Antibody mutations at the surface of an XRE family regulator

A loop aspartate marked the site on the target, a DNA-binding XRE family transcriptional regulator from Bacteroidota: both its side chain and its backbone offered partners for hydrogen bonds. Nothing was measured in a laboratory; all structures were predicted, and each effect was judged from the computed interface.

Target sequence: MQSLGTTIRNLRLKNKLSQTELAHLINIPSQSKISAWESDNSLPDVLEAQKLAAVFDLTLEELVGGTYNRD

Starting antibody Fv: VH: QVQLVQSGAEVKKPGSSVKVSCKASGYDPDGSRVSWVRQAPGQGLEYLGYILMVPGNPNYNDKFKGRVTITADKSTSTAYMELSSLRSEDTAVYYCARKGLLALGSGTHVWGQGTMVTVSS VL: DVVMTQSPLSLPVTLGQPASISCRSSQSLKFLPGVNYLYWFQQRPGQSPRRLIYKGSKRDSGVPDRFSGSGSGTDFTLKISRVEAEDVGVYYCMQSLTAEDTFGQGTKLEIK

In silico complex, binder last:
């Protein structure tokens, strides 16, 4: 499986979102957090990950791991 | 519970423009993606584009690029779709649809009632 | 461009019998096992479309359990276990792999 940072980047790009636009959608003040997550330099906290999952129509489990989100 | 209310039916001449509005009524706490889809009589659904209500950035189906303009007014929770250089082939019901992406995980597609646009000489 | 192909385009069904609608995508819609960028909509006569299935297989709120979605990657199926009179309408699959959503041609379900 690819890293969480790579997953976030791929989802963002497939939806034609800039890092700034994604930051807006999850109500954080700047794209620098998005950039740090995508480069695997930091992790989103639980609430930030929840908002990321919601933007991409995923559960938190699907965003971060997927294979164990069975029922 | 969000409802999408669209502007009324329009009859237009070829070569003119039409602007359809799509207003969210009820609770709508944050920006979302508003998509526009049309359906010619007896035909299937055809995607036109979308807009992110905040910051207001549109994206268009390449087929309609140059003729369609999608805009948003967050203060009134209203999105607009304008189609220019109308032809008879543009006769269709035009729908807006919202994904409540930031309505805390609803993920639902809510559709407006549709706006009939008739293009005739 | 992602091309969505439905079959059949016309589906007459006897009341109470099962129905099955196929949808094929020109590109894989898979995100994860059990999560696909594939949606099913129902459009009853004179009404706006309504979402039935999201992520390929998940039933939307308020959708009867006689509706089920299955498949992965490029091949998907919507099944109705026992058709009721209220199921008359046109059914569409839609992909959302890219920002440009595209629909299948539609399948008209009628009671014969």

Numbering runs sequentially along each chain. Initially, that aspartate, target Asp57, was hydrogen-bonded to light-chain Tyr39 and Lys55, while the second heavy-chain binding loop (CDR-H2) met target Leu17 and Glu21. Each candidate was made from the parent sequence, the best design so far, and its mutations were kept only if it ranked better.

(1) Light-chain L32F with Y39E ranked worse than the parent sequence. Leu32 had rested against target Glu62 and Gly66, and Tyr39 had bonded to target Asp57. The candidate could not be placed reliably, so repulsion between the new glutamate and Asp57 remained only a possible cause.

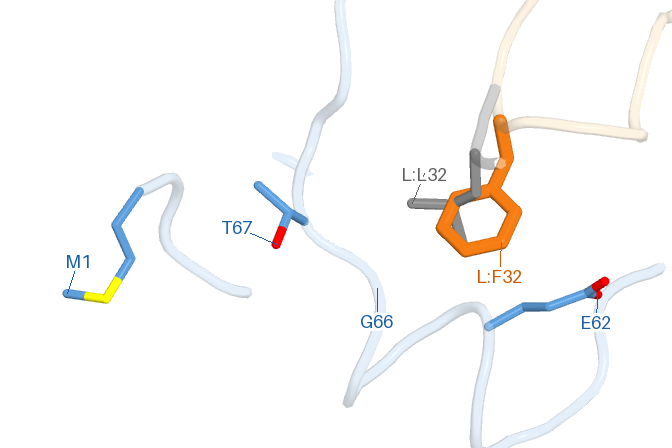
Light-chain L32F near target Glu62 and Gly66, with the old side chain gray, the new one orange and target residues blue. Dashes in these pictures mark polar contacts in a single prediction; only those that persist from model to model count as bonds in the text.

(2) Light-chain V35W with L97F was disfavored by the calculation. Val35 had contacted target Glu62, and Leu97 target Lys14. The larger rings may have crowded the interface, but the modelled pose was too uncertain to tell.

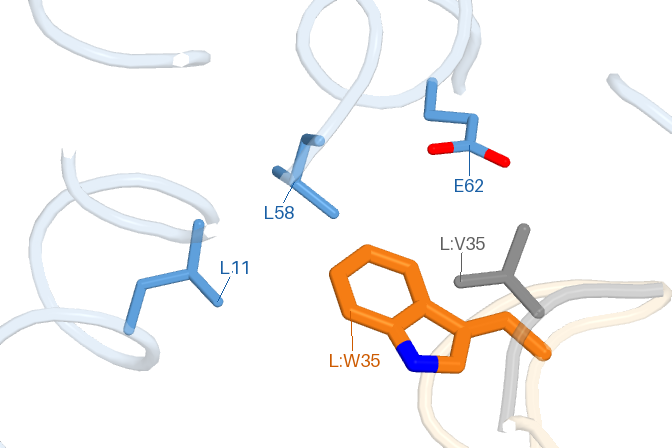
Light-chain V35W beside target Leu11, Leu58 and Glu62.

(3) Heavy-chain P55I with L104F ranked better and became the parent sequence. Ile55 kept the proline's contact with target Glu21 and added Leu25, while heavy-chain Val54 reached target His24. Neither residue at position 104 made a consistent contact, which suggested, without isolating it, a benefit from nonpolar packing at position 55.

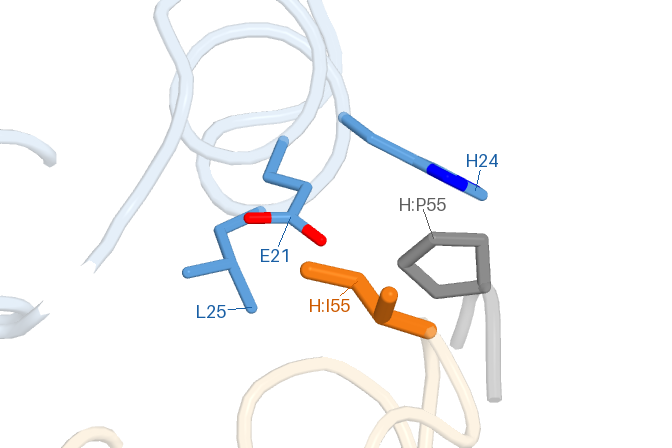
Heavy-chain P55I beside target Glu21, His24 and Leu25.

(4) Heavy-chain N57K with A103P was favored, and both were kept. Lys57 replaced a neutral hydrogen bond to target Glu21 with a salt bridge and packing, as suits a long, positive side chain. Pro103 grazed target Gln50, and heavy-chain Lys99 gained a salt bridge to target Asp57. Charge pairing plausibly helped, although the proline may also have contributed.

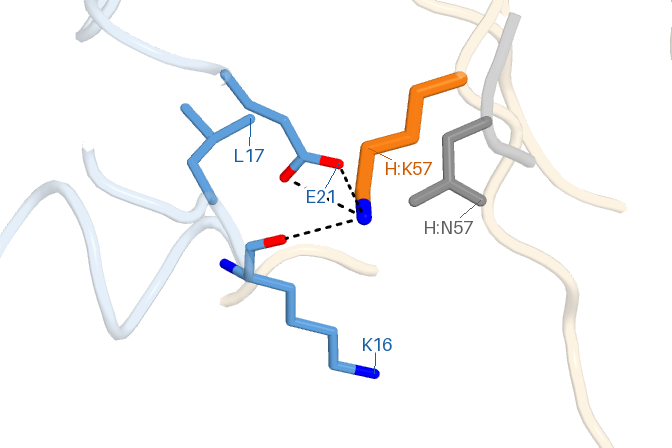
Heavy-chain N57K with target Lys16, Leu17 and Glu21.

(5) Light-chain Y37L was expected to give a weaker binder. Leucine has no hydroxyl and could not keep the tyrosine's hydrogen bond to the backbone of target Phe56. Target Asp57 also lost its bonds to light-chain Tyr39 and heavy-chain Lys99, suggesting a wider disturbance.

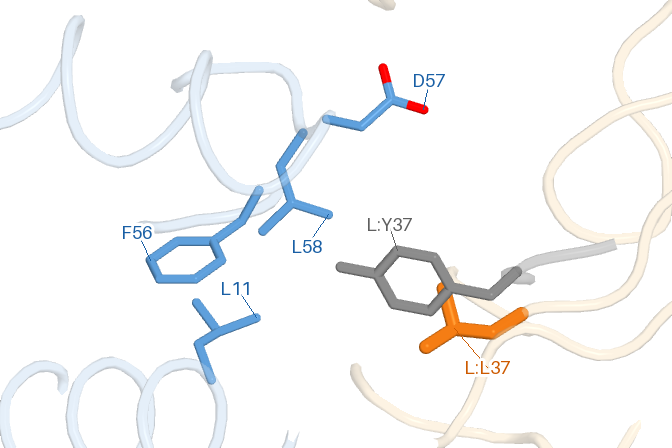
Light-chain Y37L near target Phe56, Asp57 and Leu58.

(6) Light-chain F31L with L97I left the ranking about level and was not adopted. Leu31 retained contact with target Leu11 and added Lys14, which Ile97 now only brushed. The small gain and loss may have offset each other.

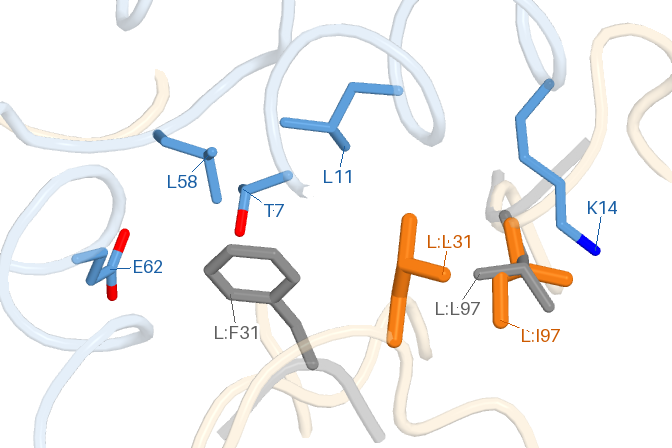
Light-chain F31L and L97I near target Thr7, Leu11 and Lys14.

(7) The calculation disfavored light-chain V35Y. Tyr35 preserved packing against target Leu58 and Glu62 and bonded to the Asp57 backbone. However, light-chain Lys55 lost its bond to that backbone, and light-chain Tyr37 and Lys58 lost theirs to target Phe56 and Glu62. The bulky ring appeared to gain its bond at its neighbors' expense.

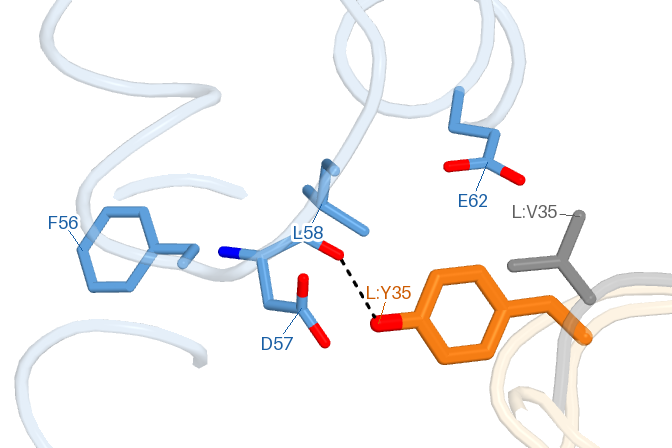
Light-chain V35Y among target Phe56, Asp57, Leu58 and Glu62.

(8) Light-chain L32P with L97I ranked better and was carried forward. Leu32 had only skimmed target Glu62, whereas Pro32 settled against the nonpolar target Leu58. Ile97 again loosened contact with target Lys14, so the proline seemed the likelier contributor, though it was not tested alone.

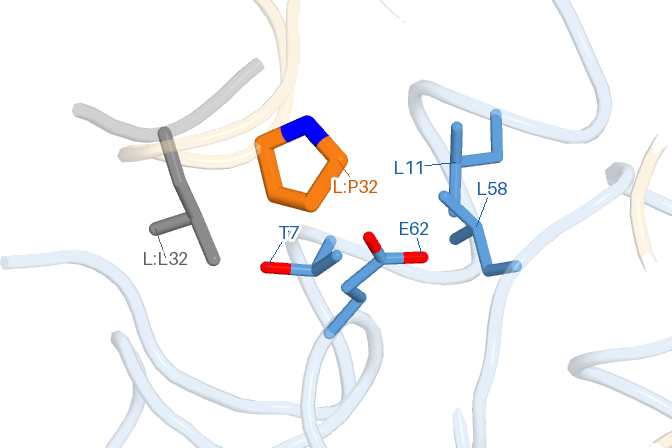
Light-chain L32P near target Leu58 and Glu62, with the old binder superimposed on the new pose.

(9) Heavy-chain K99R with light-chain P32L ranked worse. Arg99 lost the lysine's marginal contact with target Asp57, while Leu32 touched target Thr7 as well as Leu58. These contacts did not clearly explain the result; losing proline's rigidity may have mattered.

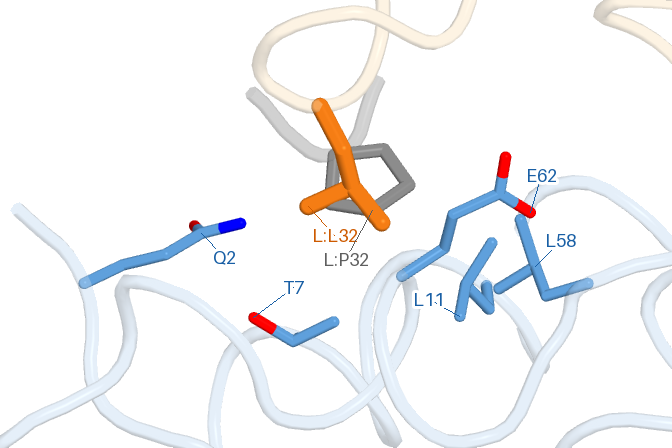
Light-chain P32L beside target Thr7, Leu11 and Leu58.

(10) A candidate carrying heavy-chain Y50S and K99H was disfavored. The positions gave up faint contacts with target Asn15 and Asp57, respectively, although light-chain Glu100 gained a salt bridge to target Lys16. Removing a positive charge near Asp57 was a possible cost, since histidine is mostly neutral.

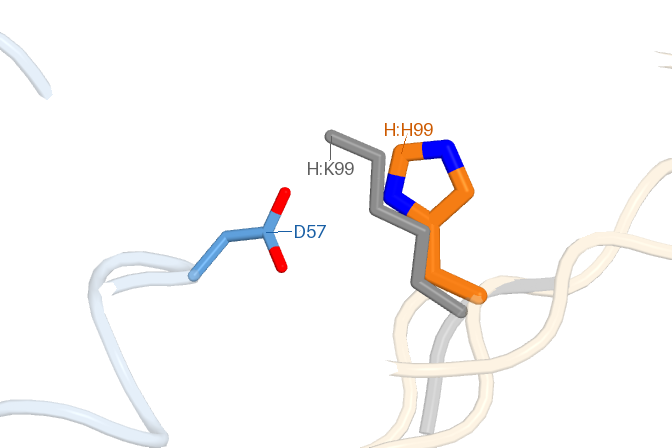
Heavy-chain K99H and target Asp57.

(11) Heavy-chain L52P was expected to weaken binding. Leu52 had lain against target Leu25, whereas proline made no lasting contact. Heavy-chain Ile55 and Lys57 also lost packing against target His24 and Glu21, respectively, suggesting that proline's restricted backbone reshaped CDR-H2.

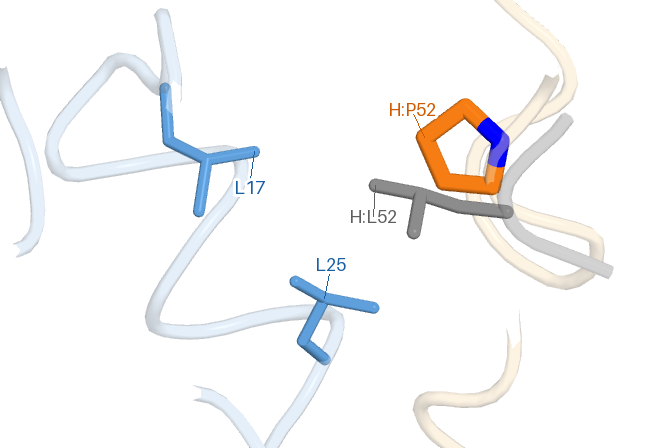
Heavy-chain L52P near target Leu17 and Leu25.

(12) Heavy-chain I55W with light-chain T98E ranked far worse. Trp55 still met target Glu21 and His24 but no longer Leu25, and Glu98, like the threonine, scarcely reached target Lys14. A poor fit of the large ring was plausible, but the contacts did not account for the size of the drop.

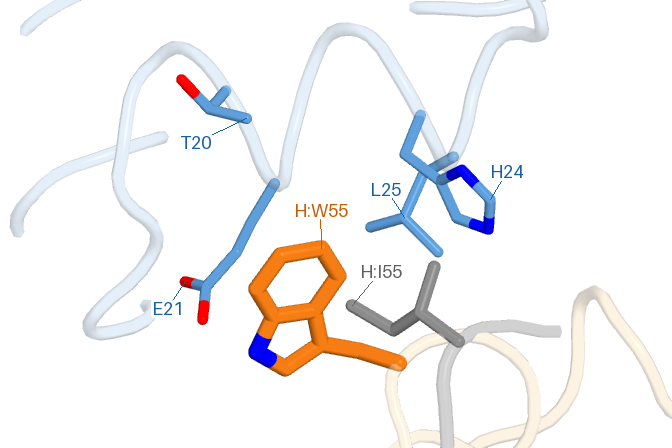
Heavy-chain I55W with target Glu21, His24 and Leu25.

(13) Heavy-chain L101F with light-chain K55R was disfavored by the calculation. Phe101 lost the leucine's contact with target Ala54. Arg55 kept the lysine's bonds and added a salt bridge to target Asp57 and packing against Leu58. Meanwhile, light-chain Phe31 and Pro32 left target Thr7 and Leu58, and light-chain Ala99 lost its backbone bond to target Lys14. Either larger residue could have displaced these contacts.

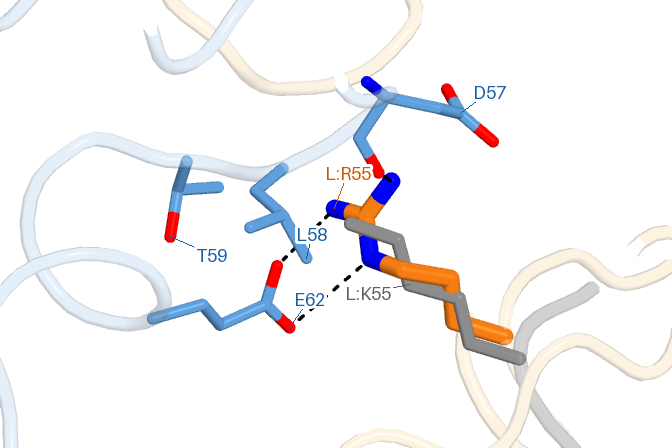
Light-chain K55R among target Asp57, Leu58, Thr59 and Glu62.

(14) Heavy-chain Y50N with light-chain Y37N ranked about the same, leaving the parent sequence in place. Asn50 lost a slight contact with target Asn15, Asn37 lost the bond to target Phe56, and light-chain Tyr39 released target Asp57. A new salt bridge from light-chain Glu100 to target Lys16 may have compensated. The Tyr37 bond thus appeared dispensable in this setting.

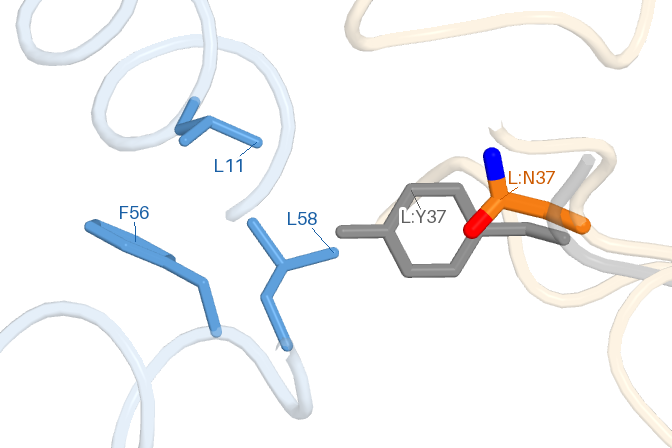
Light-chain Y37N near target Leu11, Phe56 and Leu58.

(15) Heavy-chain P103S with light-chain Y37L ranked worse. Ser103 lost glancing contacts with target Gln50 and Ala54, and the bonds from light-chain positions 37 and 39 to target Phe56 and Asp57 again disappeared. Because Y37L alone had been disfavored, no separate cost could be assigned to the serine.

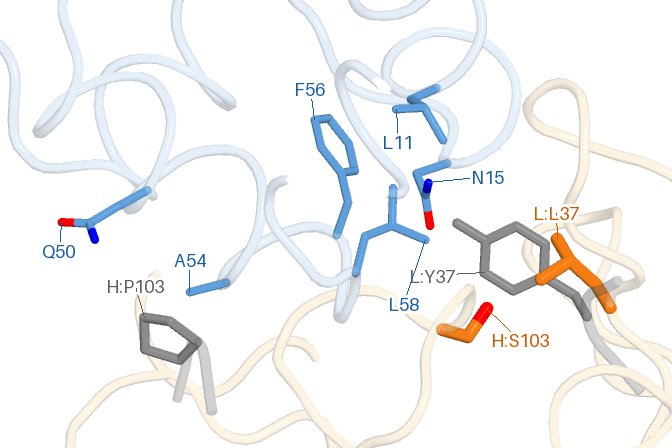
Light-chain Y37L and heavy-chain P103S with target Gln50, Ala54, Phe56 and Leu58.

(16) Heavy-chain L101I was expected to give a stronger binder and was retained. The side chain's contact moved from target Ala54 to Leu25, and heavy-chain Pro103 gained packing against target Lys51. Since the two residues are equal in size, branching nearer the backbone probably suited this nonpolar patch better.

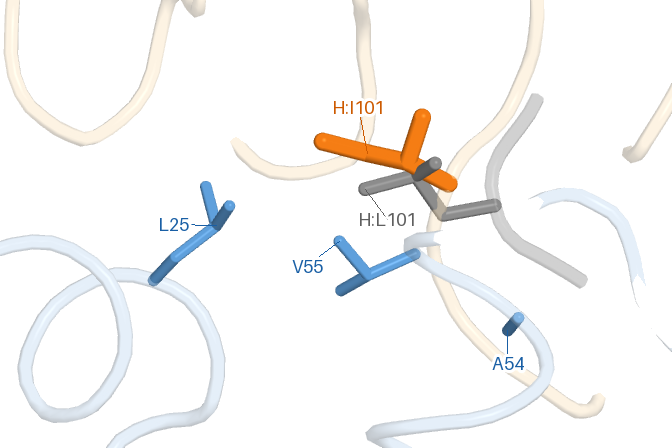
Heavy-chain L101I beside target Leu25, Ala54 and Val55.

(17) Heavy-chain G31Y with light-chain F31L was strongly disfavored. The tyrosine reached target Ile26 and Lys51, where glycine had made no stable contact, but heavy-chain Leu52 and Ile101 left target Leu25, and heavy-chain Pro103 left Lys51. Light-chain Leu31 lacked the ring's contacts with target Gln2 and Thr7. As F31L had been tolerated in candidate 6, disruption by the tyrosine seemed more likely, though the parent sequence had since changed.

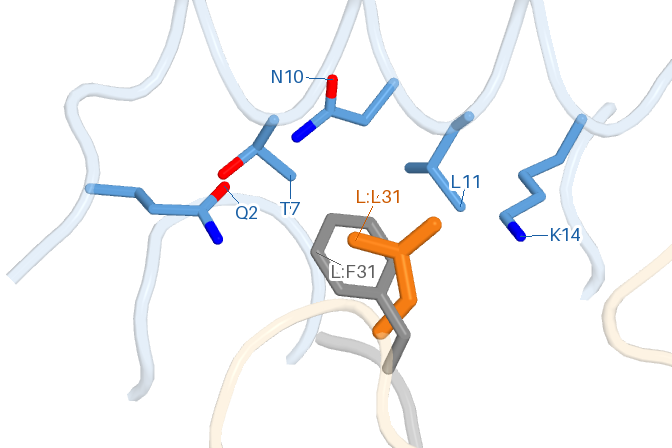
Light-chain F31L among target Gln2, Thr7, Asn10, Leu11 and Lys14.

Candidate 16 was the best design overall and ranked far better than the start, with a confidently predicted interface. It carried heavy-chain P55I, N57K, L101I, A103P and L104F, and light-chain L32P and L97I.

Final sequence: VH: QVQLVQSGAEVKKPGSSVKVSCKASGYDPDGSRVSWVRQAPGQGLEYLGYILMVIGKPNYNDKFKGRVTITADKSTSTAYMELSSLRSEDTAVYYCARKGILPFGSGTHVWGQGTMVTVSS VL: DVVMTQSPLSLPVTLGQPASISCRSSQSLKFPPGVNYLYWFQQRPGQSPRRLIYKGSKRDSGVPDRFSGSGSGTDFTLKISRVEAEDVGVYYCMQSITAEDTFGQGTKLEIK

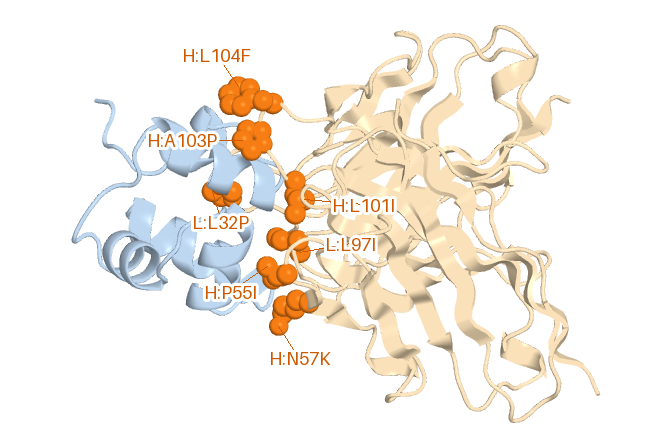
The whole final complex, with the target pale blue, the binder pale orange and side chains that differ from the start as orange spheres.

The predictions favored a binder that covered two nonpolar patches and paired the charges beside them. Target Leu25 was best served by medium-sized aliphatic side chains at heavy-chain positions 52, 54, 55 and 101, with heavy-chain Pro103 and Phe104 nearby at target Gln50. Target Leu11 was covered by light-chain Phe31, and target Leu58 by the compact light-chain Pro32 and Val35.

The favored charge pairs were heavy-chain Lys57 with target Glu21, light-chain Lys55 and Lys58 with target Glu62, and light-chain Glu100 with target Lys16. Light-chain Tyr37, Tyr39 and Lys55 supplied hydrogen bonds to target Phe56 and Asp57, and the light-chain Ala99 backbone bonded to that of target Lys14.

The calculations argued against proline at heavy-chain 52, tyrosine at light-chain 35 and leucine at light-chain 37. Paired mutations also cautioned, less certainly, against replacing heavy-chain Lys99 or placing aromatic rings at heavy-chain 31, 55 or 101. Larger side chains that added contacts while their neighbors lost them tended to rank worse.